# Reshaping a nanobody against a PTS sugar transporter

The most distinctive residue of this site was a leucine at the very end of the target chain, just beyond an acidic helix and near a glutamate-rich strand. The target was a PTS sugar transporter from Actinomycetes, possibly just one domain of it, and the binder was a nanobody. All structures and binding effects here came from computation, not experiment.

Target: MSTADAIISGLGGAANIVEIEACITRLRTEVKDGSLVDEAALKAAGAHGVLRSGSVVQVVVGPVADTLAEDIEDLL

Starting nanobody: EVQLVESGGGLVQAGGSLRLSCAASGRTDGIKGMGWFRQAPGKERTFVARISWKTGATYYADSVKGRFTISRDNAKNTVYLQMNSLKPEDTAIYYCAALYKISSFRIRLYWGQGTQVTVSS

In silico complex, binder last:
Amino acid sequence: MSTADAIISGLGGAANIVEIEACITRLRTEVKDGSLVDEAALKAAGAHGVLRSGSVVQVVVGPVADTLAEDIEDLL
Amino acid sequence: EVQLVESGGGLVQAGGSLRLSCAASGRTDGIKGMGWFRQAPGKERTFVARISWKTGATYYADSVKGRFTISRDNAKNTVYLQMNSLKPEDTAIYYCAALYKISSFRIRLYWGQGTQVTVSS
């Protein structure tokens, strides 16, 4: 399971994802249902932190954010 | 904004076939692929099939492989789901989804309103 696969799963799966944007060191994501987001799984996938505000979830991944966004696009 | 409209749902006997259609309209130039998800009553929405615009590659959930075929209209942003050998377990609302690339490193998923498929035993 790739890091990108693990992040998608931790966000509640593809069906829970509305939008993903790489912002320097973060993946800024919007999800349908925040209760499906598994913060522990995201940290196990390599996230340094997870910032949640309603349906917006920012996953701190470091300088690989752009690469991860592209990998996620390919899996979706 | 992208709008997705599904059609082709209905009631069919087990072992029968249905063909679903999904037409994308609006700002469609950023669509990178389209697919289908389904949601049975009381369950979460799950992946069924998708097709990539770039490569033409198709992907299927294990539960539908060999029975369902996704295809794309060469002329337009329309996808079809041919559903053969239908089982009662296939009963669900089927949702069309489109993967849209807004810009480098920014993607969005768009969803239709769904079409009901009911498979009677």
């Amino acid at each position: 399971m790739s890091t990108a696969d693990a992040i998608i799963s931790g966000l509640g799966g593809a069906a829970n994802i509305v939008e993903i944007e790489a912002c320097i060191t973060r993946l800024r994501t919007e999800v349908k249902d925040g209760s499906l987001v598994d913060e522990a799984a995201l940290k196990a996938a390599g996230a340094h932190g997870v910032l949640r505000s309603g349906s917006v979830v920012q996953v701190v991944v470091g300088p690989v954010a752009d690469t991860l966004a592209e990998d996620i696009e390919d899996l979706l | 904004e992208v709008q997705l409209v599904e059609s082709g749902g209905g009631l069919v006997q087990a072992g029968g076939s249905l063909r679903l259609s999904c037409a994308a309209s609006g700002r469609t130039d950023g669509i990178k692929g389209m697919g289908w998800f389904r949601q049975a009553p009381g369950k979460e929405r799950t992946f069924v099939a998708r097709i990539s615009w770039k490569t033409g590659a198709t992907y299927y959930a294990d539960s539908v492989k060999g029975r369902f075929t996704i295809s794309r209209d060469n002329a337009k942003n329309t996808v079809y789901l041919q559903m053969n050998s239908l089982k009662p377990e296939d009963t669900a609302i089927y949702y069309c989804a489109a993967l849209y690339k807004i810009s480098s490193f920014r993607i969005r998923l768009y969803w239709g309103q769904g079409t009901q498929v009911t498979v009677s035993s």

Numbering runs sequentially along each chain, with no antibody scheme. Residues belong to the binder unless marked as the target's.

At the start, CDR3 ran along the target's strand, with backbone hydrogen bonds from residues 105, 107 and 109 to target A22, I20 and V18. Framework F37, R45 and W111 gathered around target A15. Each step was built on the working design, meaning the best so far.

## Step 1: I102->F/R106->L/R108->Y

In CDR3, I102 grazed target E19, R106 formed salt bridges with target E19 and E21, and R108 paired with E19 while resting on target V18. With these swaps, predicted binding dropped sharply. No reliable complex emerged, plausibly because two positive charges facing glutamates were removed together.

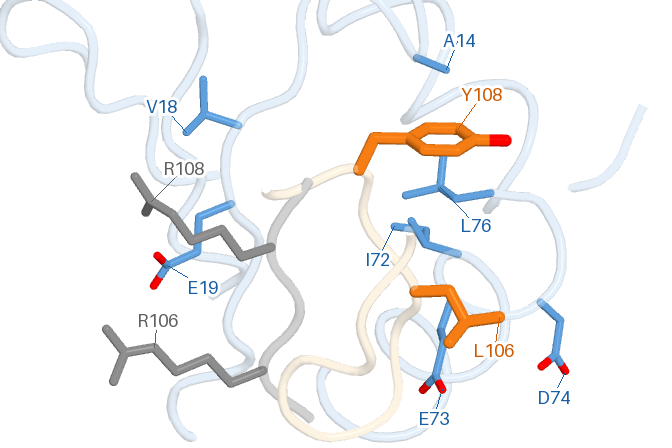
R106->L/R108->Y overlaid on the earlier pose near target V18 and E19, with old side chains gray, new ones orange and target residues blue. Only one of the repeated predictions is pictured each time, with dashes for its possible hydrogen bonds; some don't hold up in repeat predictions, and the text doesn't count them.

## Step 2: K101->R/R106->K/R108->Y

K101 in CDR3 was salt-bridged to target E73, while R106 and R108 engaged the strand's glutamates. These swaps hurt predicted binding badly, leaving the docking uncertain. Two of them conserved charge, so suspicion fell on the tyrosine shared with step 1.

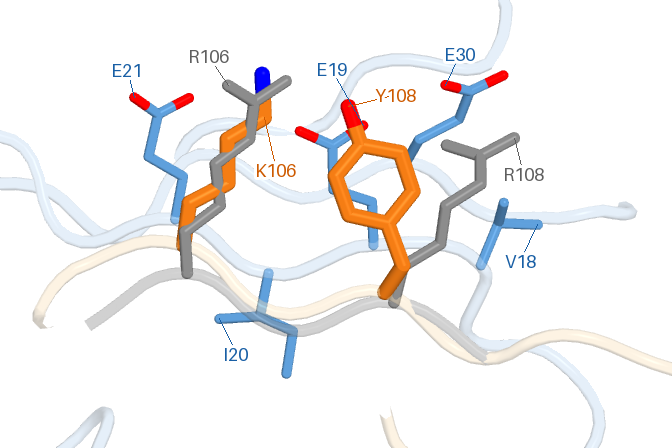
R106->K/R108->Y beside target V18, E19, E21 and E30.

## Step 3: S52->K/F105->H/L109->F

S52 in CDR2 had no lasting contact, F105 lay against target D66 and E70, and L109 leaned on target I17. Modelled association was favored over the starting design, and this became the working design.

K52 hydrogen-bonded to the backbone of target D74, H105 added a hydrogen bond to E70, and F109 reached target L76 as well as I17. Polar donors probably suited the acidic helix and a larger ring the hydrophobic patch, though no swap could be credited alone.

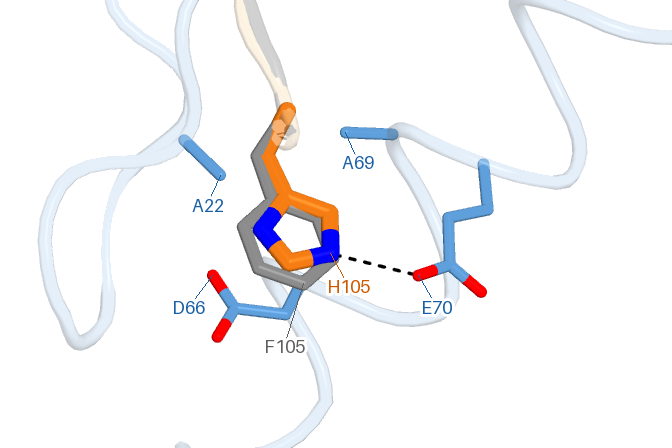
F105->H among target A22, D66, A69 and E70.

## Step 4: K52->I/R106->Y/F109->V

K52 bonded to target D74's backbone, R106 paired with target E19 and E21, and F109 covered target I17 and L76. The combination was predicted to be strongly detrimental. I52 lost its hold, V109 kept only its backbone bond, and Y106 offered E19 a neutral hydrogen bond instead. Lost charge and lost hydrophobic cover could both have mattered.

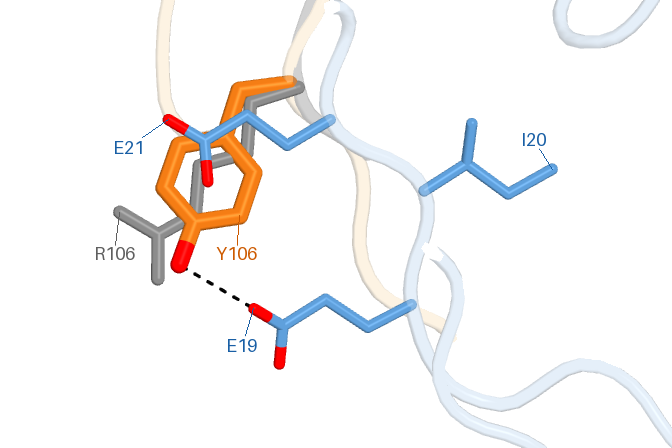
R106->Y next to target E19, I20 and E21.

## Step 5: R50->S/R106->T/I107->V

R50 in CDR2 hydrogen-bonded to the backbone of target L75 and L76, R106 held the strand's glutamates, and I107 rested against target E73. The complex was predicted to be far looser, with no dependable pose. Every side chain had shrunk, and serine and threonine presumably lacked arginine's reach and charge.

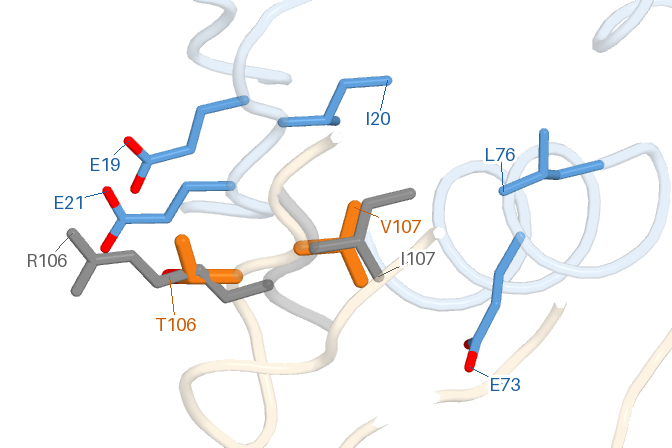
I107->V/R106->T near target E19, I20, E21 and E73.

## Step 6: I102->L/F109->K

I102 only brushed target E19, whereas F109 sat against target I17 and L76. Computed binding fell steeply. L102 behaved like its predecessor. K109 kept its backbone bond, touched L76 and bonded to target A14's backbone, but left I17, while contacts along the helix shifted. Even on an acidic target, lysine seemed ill suited to this greasy spot.

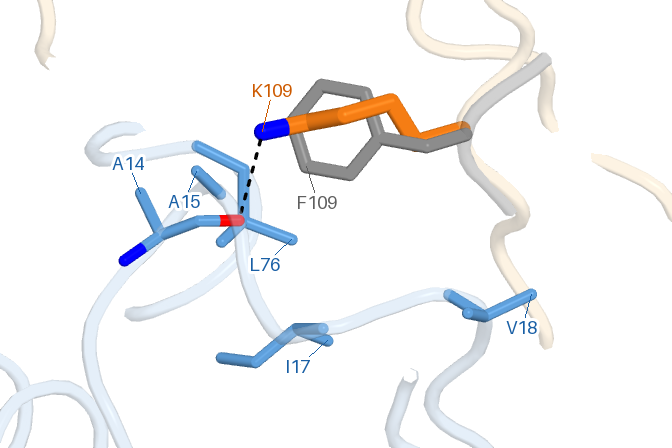
F109->K among target A14, I17, V18 and L76.

## Step 7: H105->L/F109->E

H105 touched target D66 and hydrogen-bonded to target E70, and F109 covered the hydrophobic patch. The pair did heavy damage to predicted binding, and the binder could not be placed with confidence. A carboxylate among hydrophobic residues, on an already negative surface, was the likelier cause.

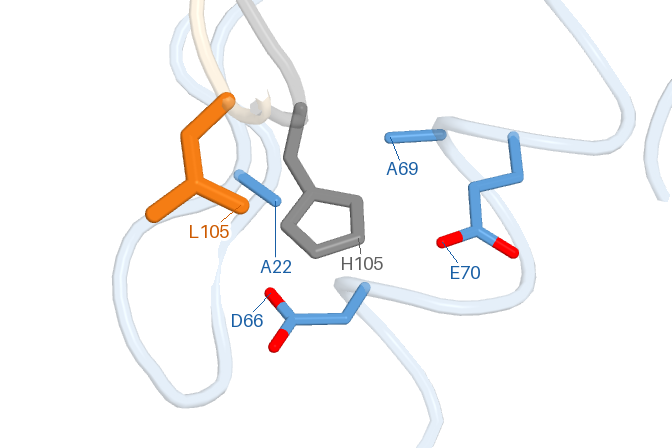
H105->L overlaid on the earlier pose, with target A22, D66 and E70.

## Step 8: K32->T/R50->G/I107->L

The binder's K32, in CDR1, skimmed target E73, R50 gripped the target's chain end, and I107 lay against E73. Predicted association was heavily disfavored relative to the working design.

T32 still only skimmed E73 and L107 added target I72, but G50 held nothing. F37 and R108 also lost packing contacts. Removing R50's anchor may have unsettled the wider interface.

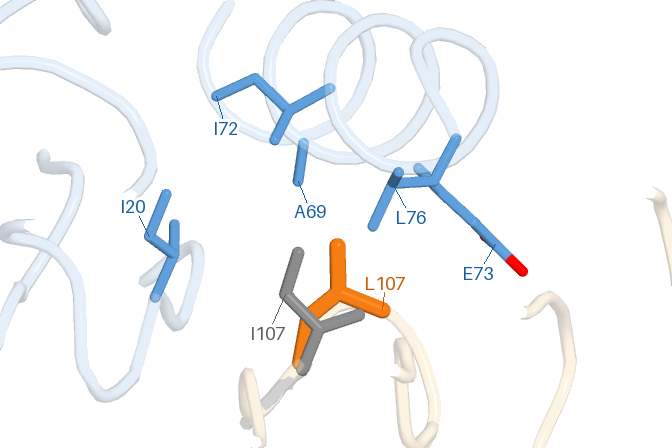
I107->L near target I20, I72 and E73.

## Step 9: K32->L/H105->G/R106->K

The binder's K32 made slight contact with target E73, H105 met target D66 and E70, and R106 bridged target E19 and E21. Together the swaps were predicted to be neutral, so the working design stayed.

L32 settled against E73, and K106 touched both glutamates while pairing with E19. G105 kept only the backbone bond to target A22. The side chain at 105 looked dispensable, unless gains elsewhere masked its loss.

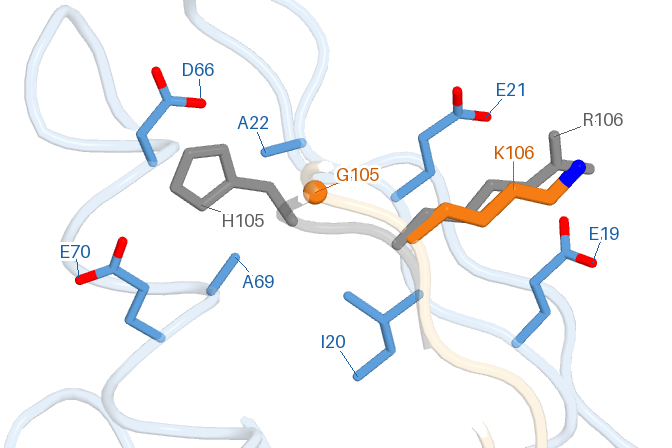
H105->G/R106->K with target E19, E21, A22, D66 and E70.

## Step 10: L99->A/R108->K

L99 in CDR3 rested on target L76, and R108 lay across target V18 and E19, salt-bridging the latter. The modelled complex was likely much looser, and its pose was unreliable. Charge was unchanged, which suggested a need for leucine's bulk, arginine's broad guanidinium group, or both.

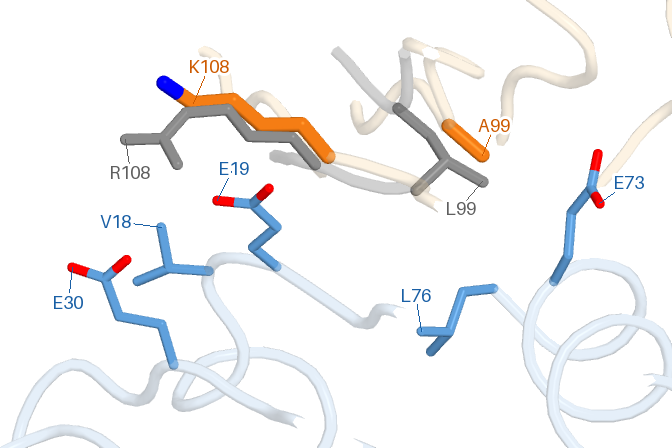
R108->K/L99->A near target V18, E19, E30 and L76.

## Step 11: K101->R/I107->L/R108->V

K101 and I107 both touched target E73, the lysine through a salt bridge, and R108 paired with target E19. Expected binding dropped a long way. R101 kept the bridge and L107 kept isoleucine's contacts, but V108 lost its charge pairing and its contact with target V18. That made 108 the leading suspect, though leucine's different shape at 107 could have contributed.

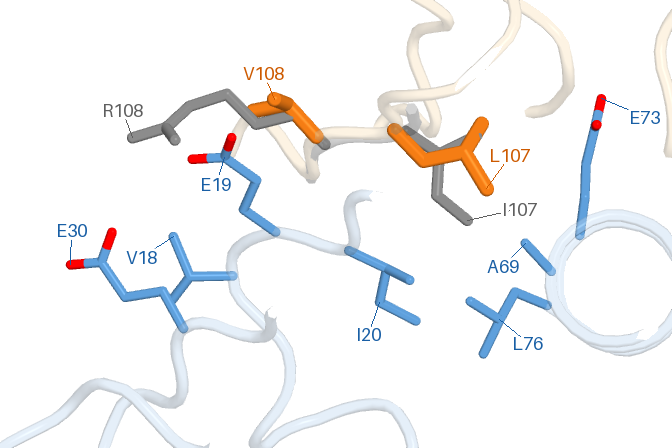
I107->L/R108->V with target V18, E19, I20 and E73.

## Step 12: K32->L/K101->R

The binder's K32 lightly touched target E73, and K101 formed a salt bridge with it. These swaps helped predicted binding and were carried into the working design.

L32 lay against E73 while R101 kept the bridge, and H105 moved its hydrogen bond from target E70 to D66. Leucine may have cradled the glutamate's aliphatic stem while arginine held its charged tip. The gain also suggested that R101 had not been the problem in steps 2 and 11.

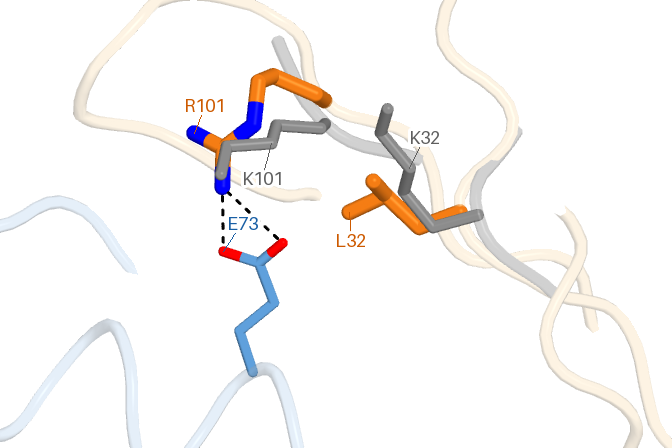
K101->R/K32->L around target E73.

## Step 13: L32->I/R101->H/I107->K

All three original residues converged on target E73, and I107 also shared a backbone bond with target I20. Computed association was strongly disfavored, with no trustworthy pose. Histidine, short and mostly neutral, was probably a poor substitute in the salt bridge, and lysine put charge into a packing position.

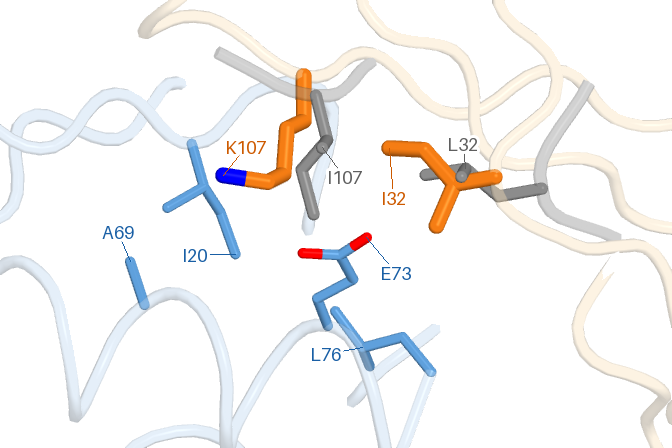
I107->K/L32->I near target I20, E73 and L76.

## Step 14: L32->V/L99->F

L32 lay against target E73 and L99 against target L76. The swaps were predicted to be highly detrimental. V32 only grazed E73 and L76, while F99 still touched L76. F37 slipped off target A15, and K52 lost a bond to E73's backbone. Valine may have been too short or phenylalanine too bulky, but the contacts did not fully explain so large a loss.

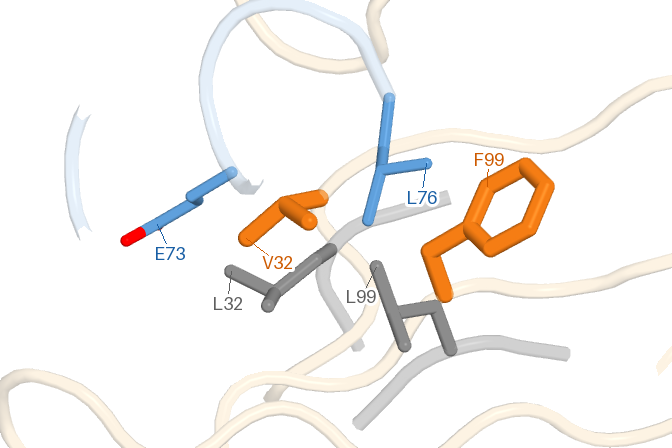
L99->F/L32->V beside target E73 and L76.

## Step 15: K52->F/R101->Y/R106->V

By now K52 bonded to the backbone of target E73, D74 and L76. R101 paired with E73, and R106 lay against target E19 and E21. The complex was expected to be far looser, and no convincing arrangement was found. Stripping three positive charges from an acidic interface was the probable reason.

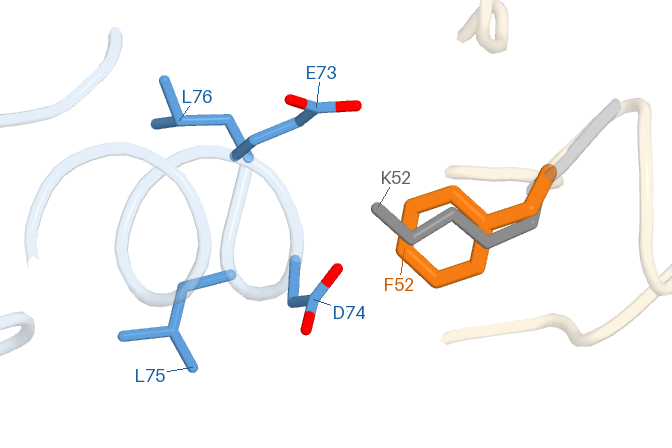
K52->F overlaid on the earlier pose, with target E73, D74, L75 and L76.

## Step 16: R50->E/R101->W/I107->L

R50 bonded to target L75's backbone and touched L76, while R101 and I107 met target E73. Predicted binding plunged, and the pose became uncertain. Glutamate at 50 would likely be repelled by the carbonyls and acids at the chain end, and tryptophan could not form a salt bridge.

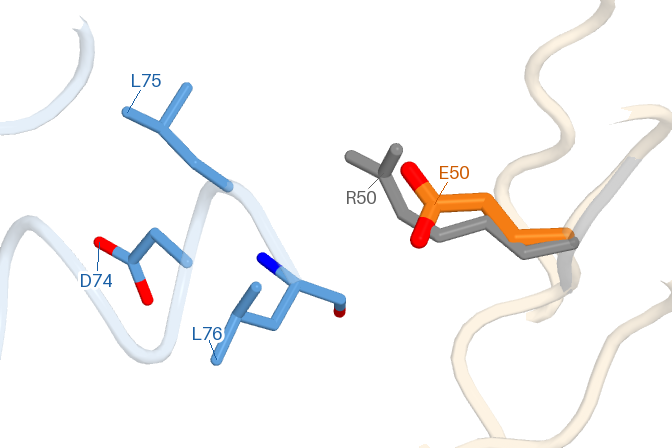
R50->E overlaid on the earlier pose, with target D74, L75 and L76.

## Step 17: G33->T/S103->A/R106->K

G33 in CDR1 and S103 in CDR3 had no persistent contacts, and R106 rested on target E19 and E21. This set improved predicted binding and became the working design.

T33 touched target L76 and hydrogen-bonded to its backbone, although R50 stopped packing against that leucine and H105 lost its bond to target D66. A103 stayed out of contact, and K106 sat much as arginine had. Threonine, offering both a hydroxyl and a methyl, was the most plausible contributor.

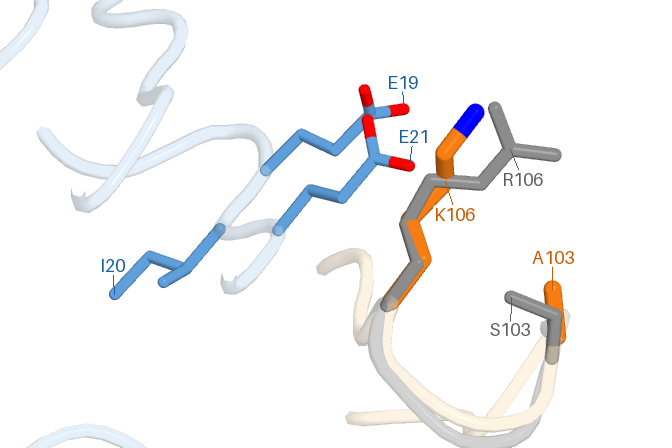
R106->K/S103->A near target E19, I20 and E21.

## Step 18: T33->G/H105->G/K106->R

T33 held target L76, H105 had just its backbone bond to target A22, and K106 lay against target E19 and E21. Modelled association was disfavored relative to the working design. G105 kept that bond and R106 regained a salt bridge to E19, but G33 lost L76. This supported a role for threonine without isolating it.

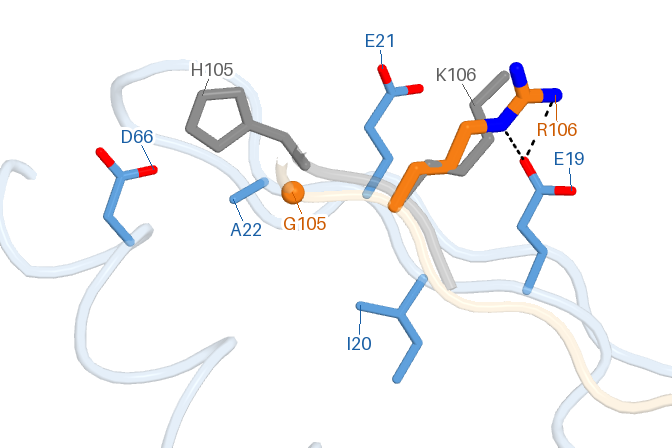
K106->R/H105->G with target E19, E21, A22 and D66.

## What this target wants

The best design came from step 17 and carried K32->L/G33->T/S52->K/K101->R/S103->A/F105->H/R106->K/L109->F. It was predicted to bind far better than the start, with a confidently modelled interface.

Final nanobody: EVQLVESGGGLVQAGGSLRLSCAASGRTDGILTMGWFRQAPGKERTFVARIKWKTGATYYADSVKGRFTISRDNAKNTVYLQMNSLKPEDTAIYYCAALYRIASHKIRFYWGQGTQVTVSS

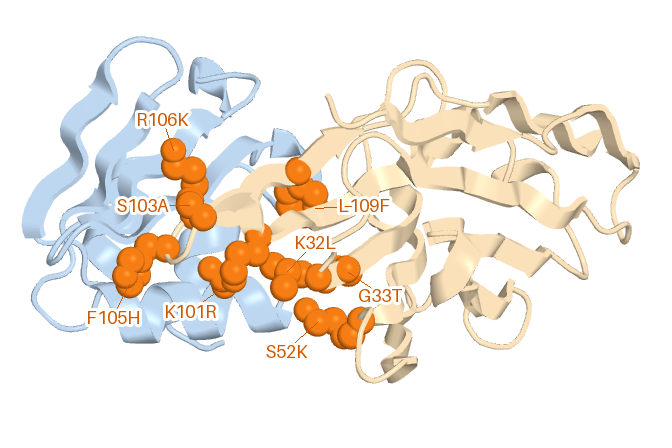
The whole final complex, with the target pale blue, the binder pale orange and side chains differing from the start as orange spheres.

The predictions favored CDR3 pairing backbone to backbone with target V18, I20 and A22, with positive side chains over the neighbouring glutamates. Position 106 accepted lysine or arginine. Every variant replacing R108, which finally bridged target E19 and E30, fared badly. The side chain at 105 seemed less important.

Around target E73, they favored a cation at 101, with arginine in the best design, flanked by L32 and I107. At the target's chain end, they favored hydrogen-bond donors T33, R50 and K52, with L99 and F109 against target L76 and that ring also covering target I17. Framework F37, R45 and W111 remained around target A15.

The predictions argued against neutral or acidic replacements at 50, 101, 106 and 108, charged or small residues at 109, and resizing L99. Since swaps always came in groups, these single-position preferences remained inferences.